A protein surface that mixes tryptophans with charged loop residues poses a double problem. A binder must cover broad aromatic rings, which favor nonpolar company, while leaving the neighboring charges with either water or a suitable partner. Here that surface belongs to a DfsB family protein from a Paracoccaceae bacterium, and the binder is a 63-residue minibinder with three helices. All structures and binding effects described here are predicted by computation rather than measured in a laboratory.

Target sequence: MPATSKAELIVRTEADYPKLRSVIDTIPAAQALRPREDETLINDVVAHRAHWITLFLGWYADGQAGREVHFPAPGHNWGRLKAYNAALRAEQERLDWDAARAMLDAQQRALMGFLEARNEQDLHGGPMKGARDDWRAGRWAEAAGPSHYRSALKWIRACLREDSALSG

Starting binder: MTISERVQRILDRVQRDVSSIPSEELREFAAFARHVIDHSDDQDDIFISQYIANVIKEELARR

Folding the sequences together gives this model.
Amino acid sequence: MPATSKAELIVRTEADYPKLRSVIDTIPAAQALRPREDETLINDVVAHRAHWITLFLGWYADGQAGREVHFPAPGHNWGRLKAYNAALRAEQERLDWDAARAMLDAQQRALMGFLEARNEQDLHGGPMKGARDDWRAGRWAEAAGPSHYRSALKWIRACLREDSALSG
Amino acid sequence: MTISERVQRILDRVQRDVSSIPSEELREFAAFARHVIDHSDDQDDIFISQYIANVIKEELARR
């Protein structure tokens, strides 16, 4: 269930990020760069989550400035999300493991600053400005932050379990 | 059929020609999309389902 208050959203974001971080900080670069099914790397998943926080902060800023929000990005829509994500992975291919984790950490800090600077009305008072759907800015923040941290952690843990089974 | 596979199949039909889909079937697709939005732990499926719901809402409003 999505958070319905600023306090709840901050608690979730502060709780879920360290759980993800504690796992990814134990992973050697060679393991993080090992191709999985569909050629996805653990590195890609981390970089992907960082990028989505950047996207969210941009969507909010565009709406506040009176610009139209384009989901997930200009020239794209949710109906072509798989193509967008594939292109993003290709663009991020050259990030090394240290860079991907540093980017995620920087984006978590930006997200926390964003949340702390806004009040309940800003986050949950009405649909995010410039968007064509009913989601509040707080709901988008939850999707880009804590929800993405949980899904990333689940997928990464599965990768680590698979690696352990093969070496055993 | 998985939830993600059903989301993708509905997306494909809606993107091909939403106006050709009977209203009752559109309402069924919208109900499924709402269920995914509320219950899925797959954020891509949620975002796609939000798109599906919005396209259907706009189409039904034109009828």
């Amino acid at each position: 269930m999505p958070a319905t208050s600023k306090a709840e959203l901050i608690v979730r974001t502060e709780a879920d990020y360290p759980k993800l971080r504690s796992v990814i900080d134990t992973i050697p670069a060679a393991q993080a760069l090992r191709p999985r099914e569909d050629e996805t790397l653990i590195n890609d998943v981390v970089a992907h989550r960082a990028h989505w926080i950047t996207l969210f902060l941009g969507w909010y800023a565009d709406g506040q400035a009176g610009r139209e929000v384009h989901f997930p990005a200009p020239g794209h829509n949710w109906g072509r999300l798989k193509a967008y994500n594939a292109a993003l992975r290709a663009e991020q291919e050259r990030l090394d493991w240290d860079a991907a984790r540093a980017m995620l950490d920087a984006q978590q800090r930006a997200l926390m600053g964003f949340l702390e600077a806004r009040n309940e009305q800003d986050l949950h008072g009405g649909p995010m400005k410039g968007a064509r759907d009913d989601w509040r800015a707080g709901r988008w923040a939850e999707a880009a932050g804590p929800s993405h941290y949980r899904s990333a952690l689940k997928w990464i843990r599965a990768c680590l379990r698979e690696d352990s089974a093969l070496s055993g | 059929m998985t939830i993600s596979e059903r989301v993708q199949r509905i997306l494909d039909r809606v993107q091909r020609d939403v106006s050709s889909i009977p209203s009752e079937e559109l309402r069924e697709f919208a109900a499924f999309a709402r269920h995914v939005i509320d219950h899925s732990d797959d954020q891509d499926d949620i975002f796609i389902s939000q798109y599906i719901a919005n396209v259907i809402k706009e189409e039904l409003a034109r009828r």

The binder's third helix supplies most of the starting interface. Its F47 sits among target W52, W78, L81, W135, W140 and A143, while its Q43 meets target A143, S147 and H148. Each variant is made from, and compared with, the best design so far, called the parent.

Consider N54Y, in the binder's third helix. It makes little difference to predicted binding. The asparagine only grazes target R132 and D133, whereas the tyrosine lies against target W135 and R139. The binder also adopts a different pose, so these contacts are not simply additions to the old interface. The parent stays.

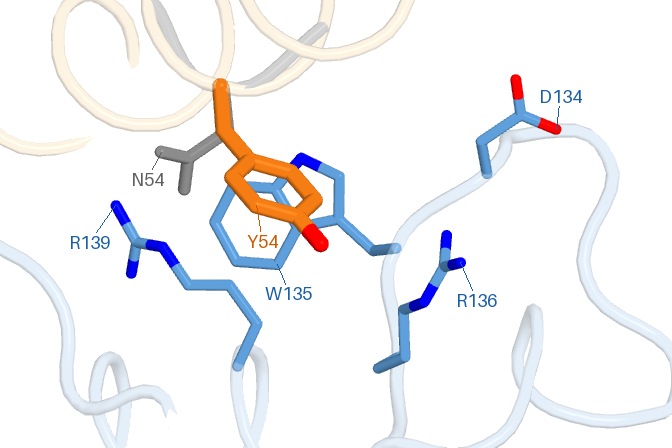
N54Y is shown near target D134, W135, R136 and R139, with the old binder laid onto the new pose, the old side chain gray, the new one orange and target residues blue. Only one of the repeated predictions is pictured each time, with dashes for its possible hydrogen bonds; the discussion ignores those that don't recur across predictions.

For I37R with Q50R, the model returns essentially unaltered binding. In the third helix, R50 keeps the glutamine's contact with target W135 and adds salt bridges to target D133 and D134. In the second helix, R37 gives up the isoleucine's contact with W135. Gain and loss may cancel, and neither swap is kept.

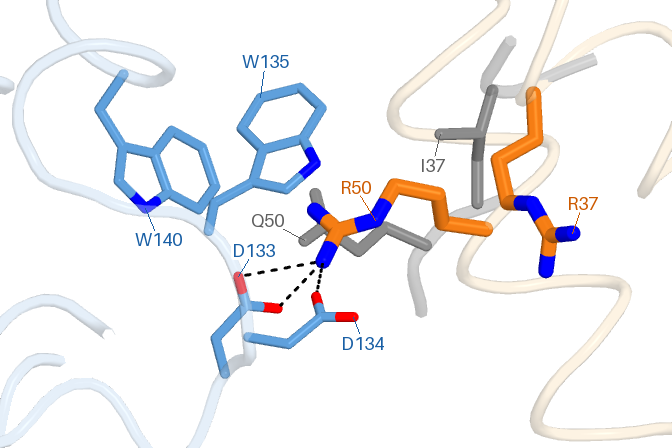
Q50R and I37R are shown with target D133, D134, W135 and W140.

The interface after Q43H is predicted to be far more stable. Like the glutamine, this third-helix histidine rests against target A143, S147 and H148 and hydrogen bonds to S147, while binder Q50 loses its hold on target W135. The contacts alone do not explain the gain, though a rigid ring may fill the same site with less loss of freedom than a flexible amide side chain. This variant becomes the parent.

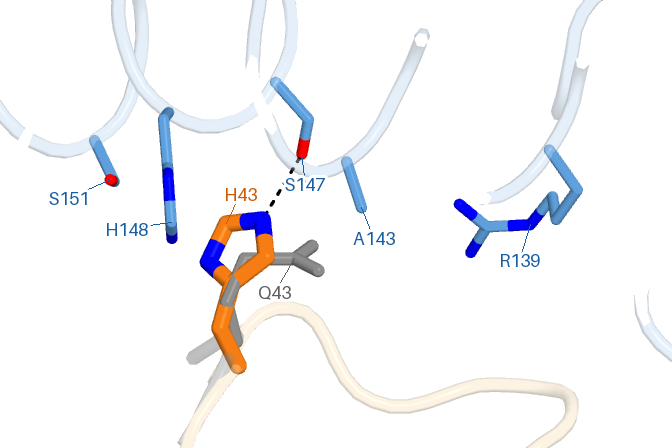
Q43H is shown with target R139, A143, S147, H148 and S151.

With D44V, predicted binding heads steeply downward. The aspartate, in the third helix, lies against target L81, so a nonpolar replacement might seem suitable, yet the variant cannot be placed reliably on the target. One possibility is that aspartate supports the beginning of this helix, where a negative charge is often favorable. D44 is retained.

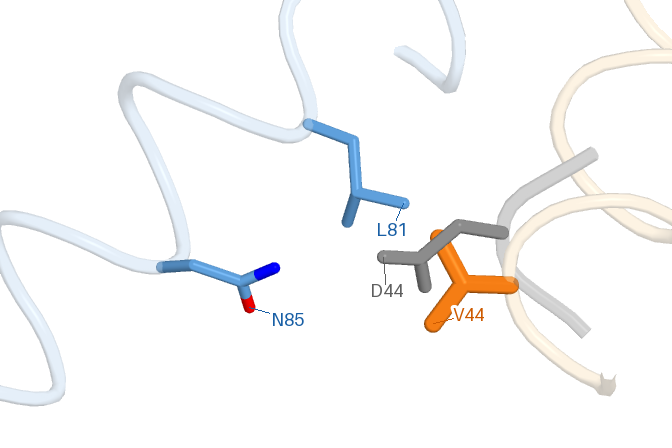
D44V is shown with target L81 and N85.

Take L11T, in the first helix. It is predicted to hurt binding severely. Both side chains touch target G79, but binder Q15 loses its hydrogen bond to the G79 backbone, while binder N54 gains one to the backbone of target R132. A polar hydroxyl at this nonpolar position may disturb how the first helix sits. The swap is discarded.

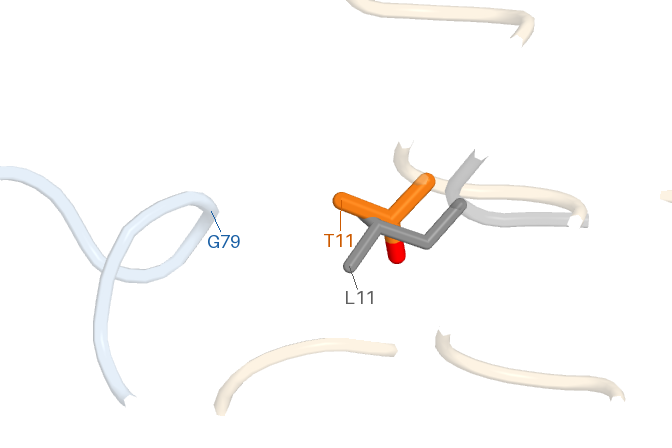
L11T is shown with target G79.

The model's verdict on Q15R with I46L is greatly impaired binding. In the parent, first-helix Q15 hydrogen bonds to the backbone of target G79, and third-helix I46 leans on target W135. The variant has no dependable pose from which to read new contacts. A longer, charged side chain or altered branching could be responsible, and neither swap goes forward.

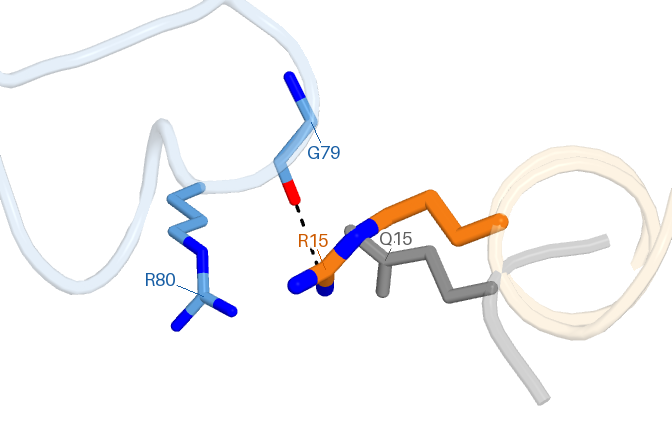
Q15R is shown with target G79 and R80.

After D41E and F47H, the modelled interface is plausibly more stable. Binder position 41 lies in a loop and makes no lasting target contact with either side chain. H47 keeps the phenylalanine's contacts with target W52, W78, W135 and W140 but leaves L81. A smaller, polar aromatic ring may suit these tryptophans, although an indirect effect of the loop swap cannot be excluded. Both swaps enter the parent.

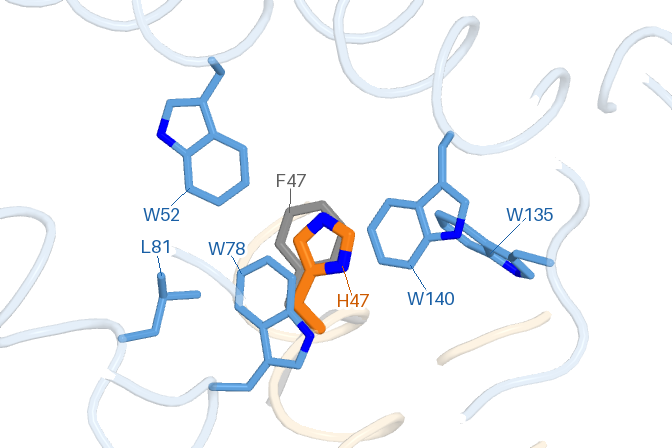
F47H is shown with target W52, W78, L81, W135 and W140.

For Q50M with E58D, both in the third helix, the direction of predicted binding is upward. Where the glutamine only skims the surface, methionine settles against target D133, W135 and W140. D58 preserves the glutamate's salt bridge to target R132, and binder H47 loses contact with target W52. Methionine's flexible, sulfur-containing chain generally fits well against aromatic rings, but the credit cannot be divided between the swaps. Both are carried forward.

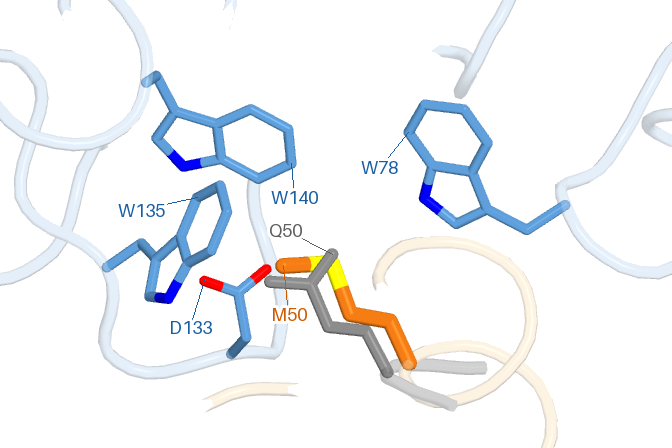
Q50M is shown with target W78, D133, W135 and W140.

Now consider H43G with N54R, both in the third helix. Together they are predicted to weaken binding greatly. Glycine loses the hydrogen bond to target S147 and scarcely reaches the patch that the histidine covered. R54 touches target R132, as the asparagine did, but brings positive charges together. The pose shifts, forming some contacts elsewhere while separating binder I46 from target W135 and binder M50 from target D133. Either swap could be costly, and the parent stands.

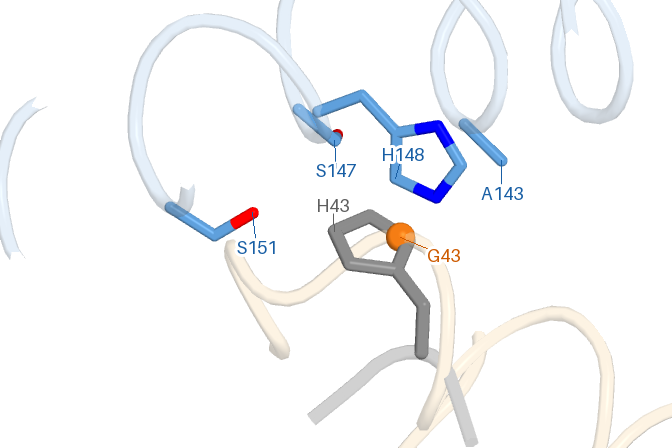
H43G is shown with target A143, S147, H148 and S151.

For L11V, the model reports about the same binding. In this parent the first-helix leucine only brushes target G79, and valine does likewise. Valine resembles threonine in shape, which suggests that the earlier loss with L11T reflects polarity more than size, although the parents differ. Leucine stays.

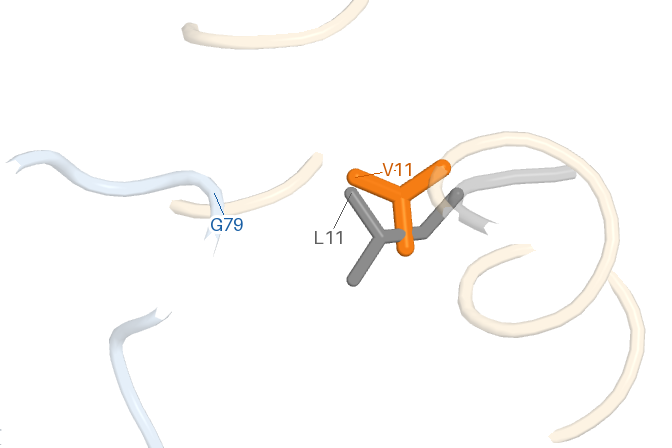
L11V is shown with target G79.

The interface after R34N and N54F is expected to be far less stable. Second-helix R34 forms a salt bridge with target D134 that a neutral asparagine cannot reproduce, and phenylalanine puts a bulky ring where binder N54 meets target R132. The variant's placement is too uncertain to show which change matters more. Both are dropped.

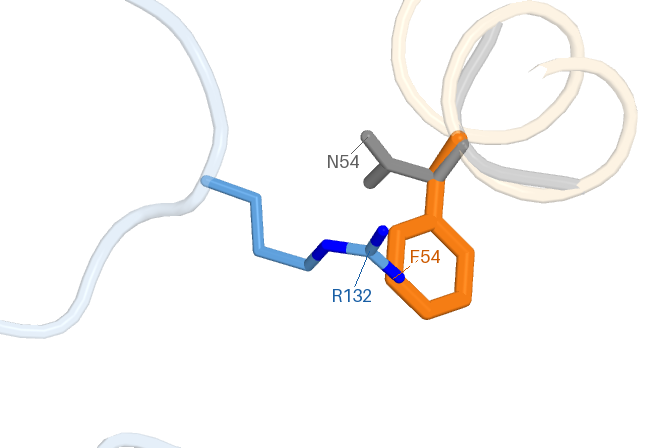
N54F is shown with target R132, with the variant laid onto the earlier design's pose.

With I37M, predicted binding moves in neither direction. The second-helix isoleucine makes only glancing contact with target W135. The longer methionine reaches toward target D133, W135 and R139 but engages none firmly, so its extra length appears to add little. The parent is unchanged.

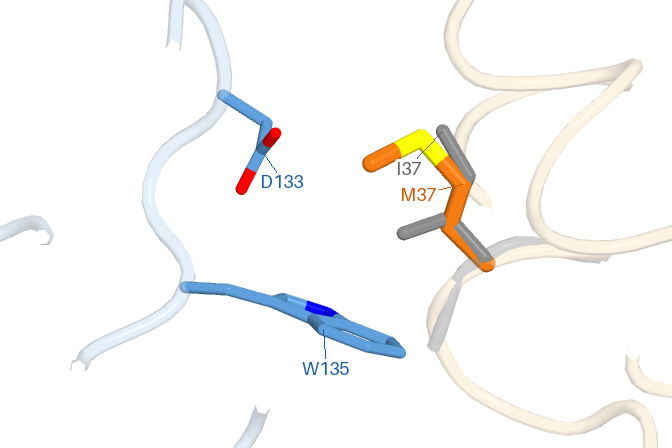
I37M is shown with target D133 and W135.

Turn to I37V, at the same position. It leaves predicted binding about where it was. Valine sits more firmly against target W135 than isoleucine does, but binder R34 loses its salt bridge to target D134, and binder K57 comes near the like charge of target R132. Closer packing may be offset by poorer electrostatics. Isoleucine remains.

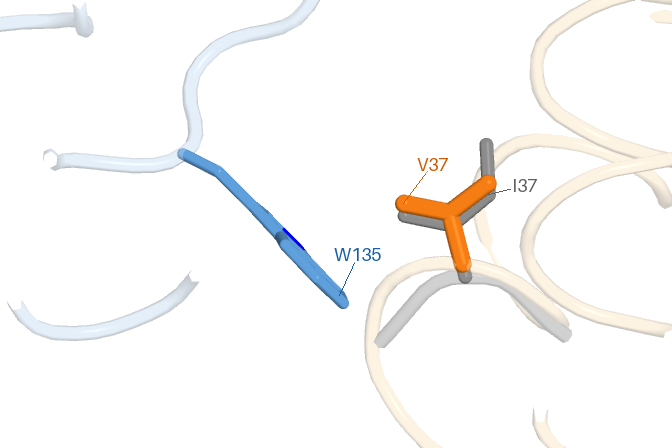
I37V is shown with target W135.

The computed result for I37L with D58Y is sharply impaired binding, with no trustworthy arrangement of the complex. Leucine replaces a side chain at the fringe of target W135, while tyrosine removes the third-helix charge that pairs with target R132. Because position 37 tolerates other nonpolar residues, D58Y is the likelier cause, though it is not tested alone. Neither swap is adopted.

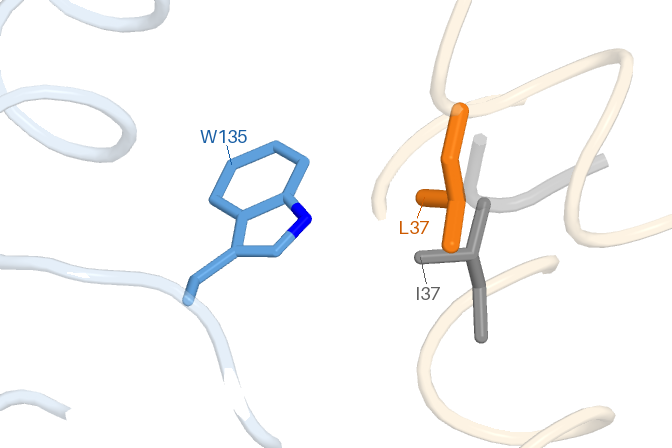
I37L is shown with target W135.

After D44H and M50L, both in the third helix, the predicted interface is much less stable. H44 still touches target L81, but binder I48 no longer does. L50 keeps the methionine's contacts with target D133 and W140 and loses W135, while binder H47 trades target W140 for W52. Branched leucine may fit the tryptophans less well, or the loss of aspartate may again be costly. The parent is kept.

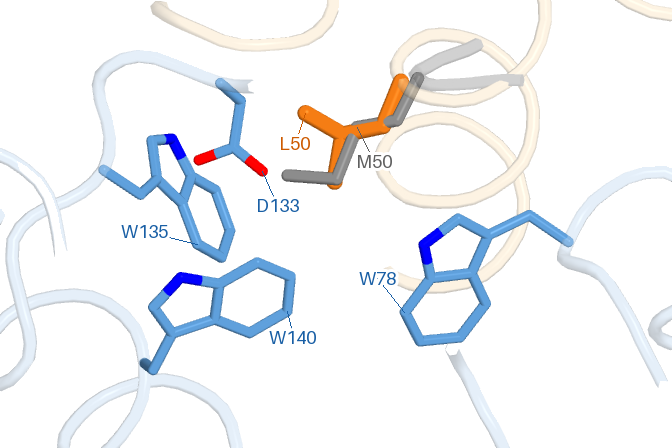
M50L is shown with target W78, D133, W135 and W140.

For H47I, the direction of predicted binding is strongly downward. The third-helix histidine contacts target W78, W135 and W140, whereas isoleucine keeps W78 and W140 but exchanges W135 for W52. This single swap suggests that nonpolar bulk is not enough here, and that a flat ring fits among the tryptophans better than a branched chain. Histidine is retained.

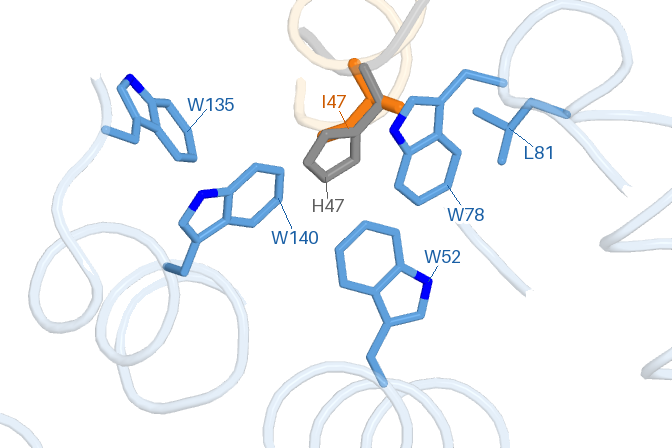
H47I is shown with target W52, W78, L81, W135 and W140.

The best design overall carries D41E, Q43H, F47H, Q50M and E58D. It is predicted to bind far better than the starting binder, and its interface is modelled with confidence.

Final binder: MTISERVQRILDRVQRDVSSIPSEELREFAAFARHVIDHSEDHDDIHISMYIANVIKDELARR

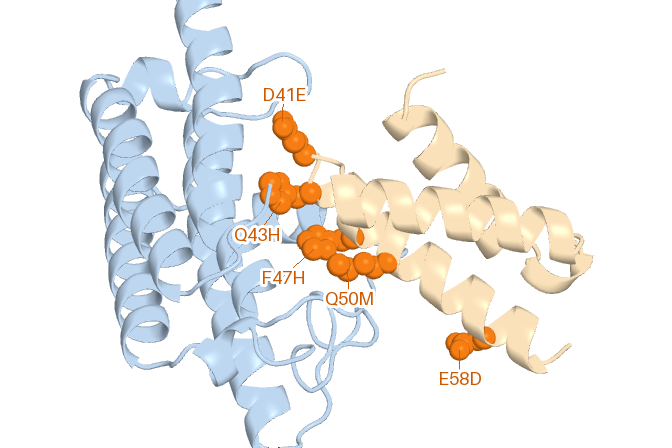
The whole final complex is shown with the target pale blue, the binder pale orange and the side chains that differ from the start as orange spheres.

Against this target, the predictions favor a binder whose third helix carries the interface. The clearest preference is for histidine at binder position 43, covering target A143, S147 and H148 and hydrogen bonding to S147. The target's tryptophans appear to suit a flat ring at binder position 47 and a flexible nonpolar chain at 50, with I46 alongside. Histidine and methionine fill those roles in the best design, though each arrives with a second swap. Binder D44 and I48 cover target L81, and binder Y51 meets target W78 and G79.

Around this center, the predictions favor keeping complementary polar groups: binder Q15 at the backbone of target G79, binder R34 opposite target D134, and binder N54 and an acidic residue at 58 beside target R132. Binder position 37 accepts methionine or valine without benefit, and position 11 seems to need a nonpolar side chain. The single swaps to avoid are threonine at 11, valine at 44 and isoleucine at 47. The paired swaps add less certain warnings against removing the side chain at 43, breaking either salt bridge, or placing a positive charge at 54 next to target R132.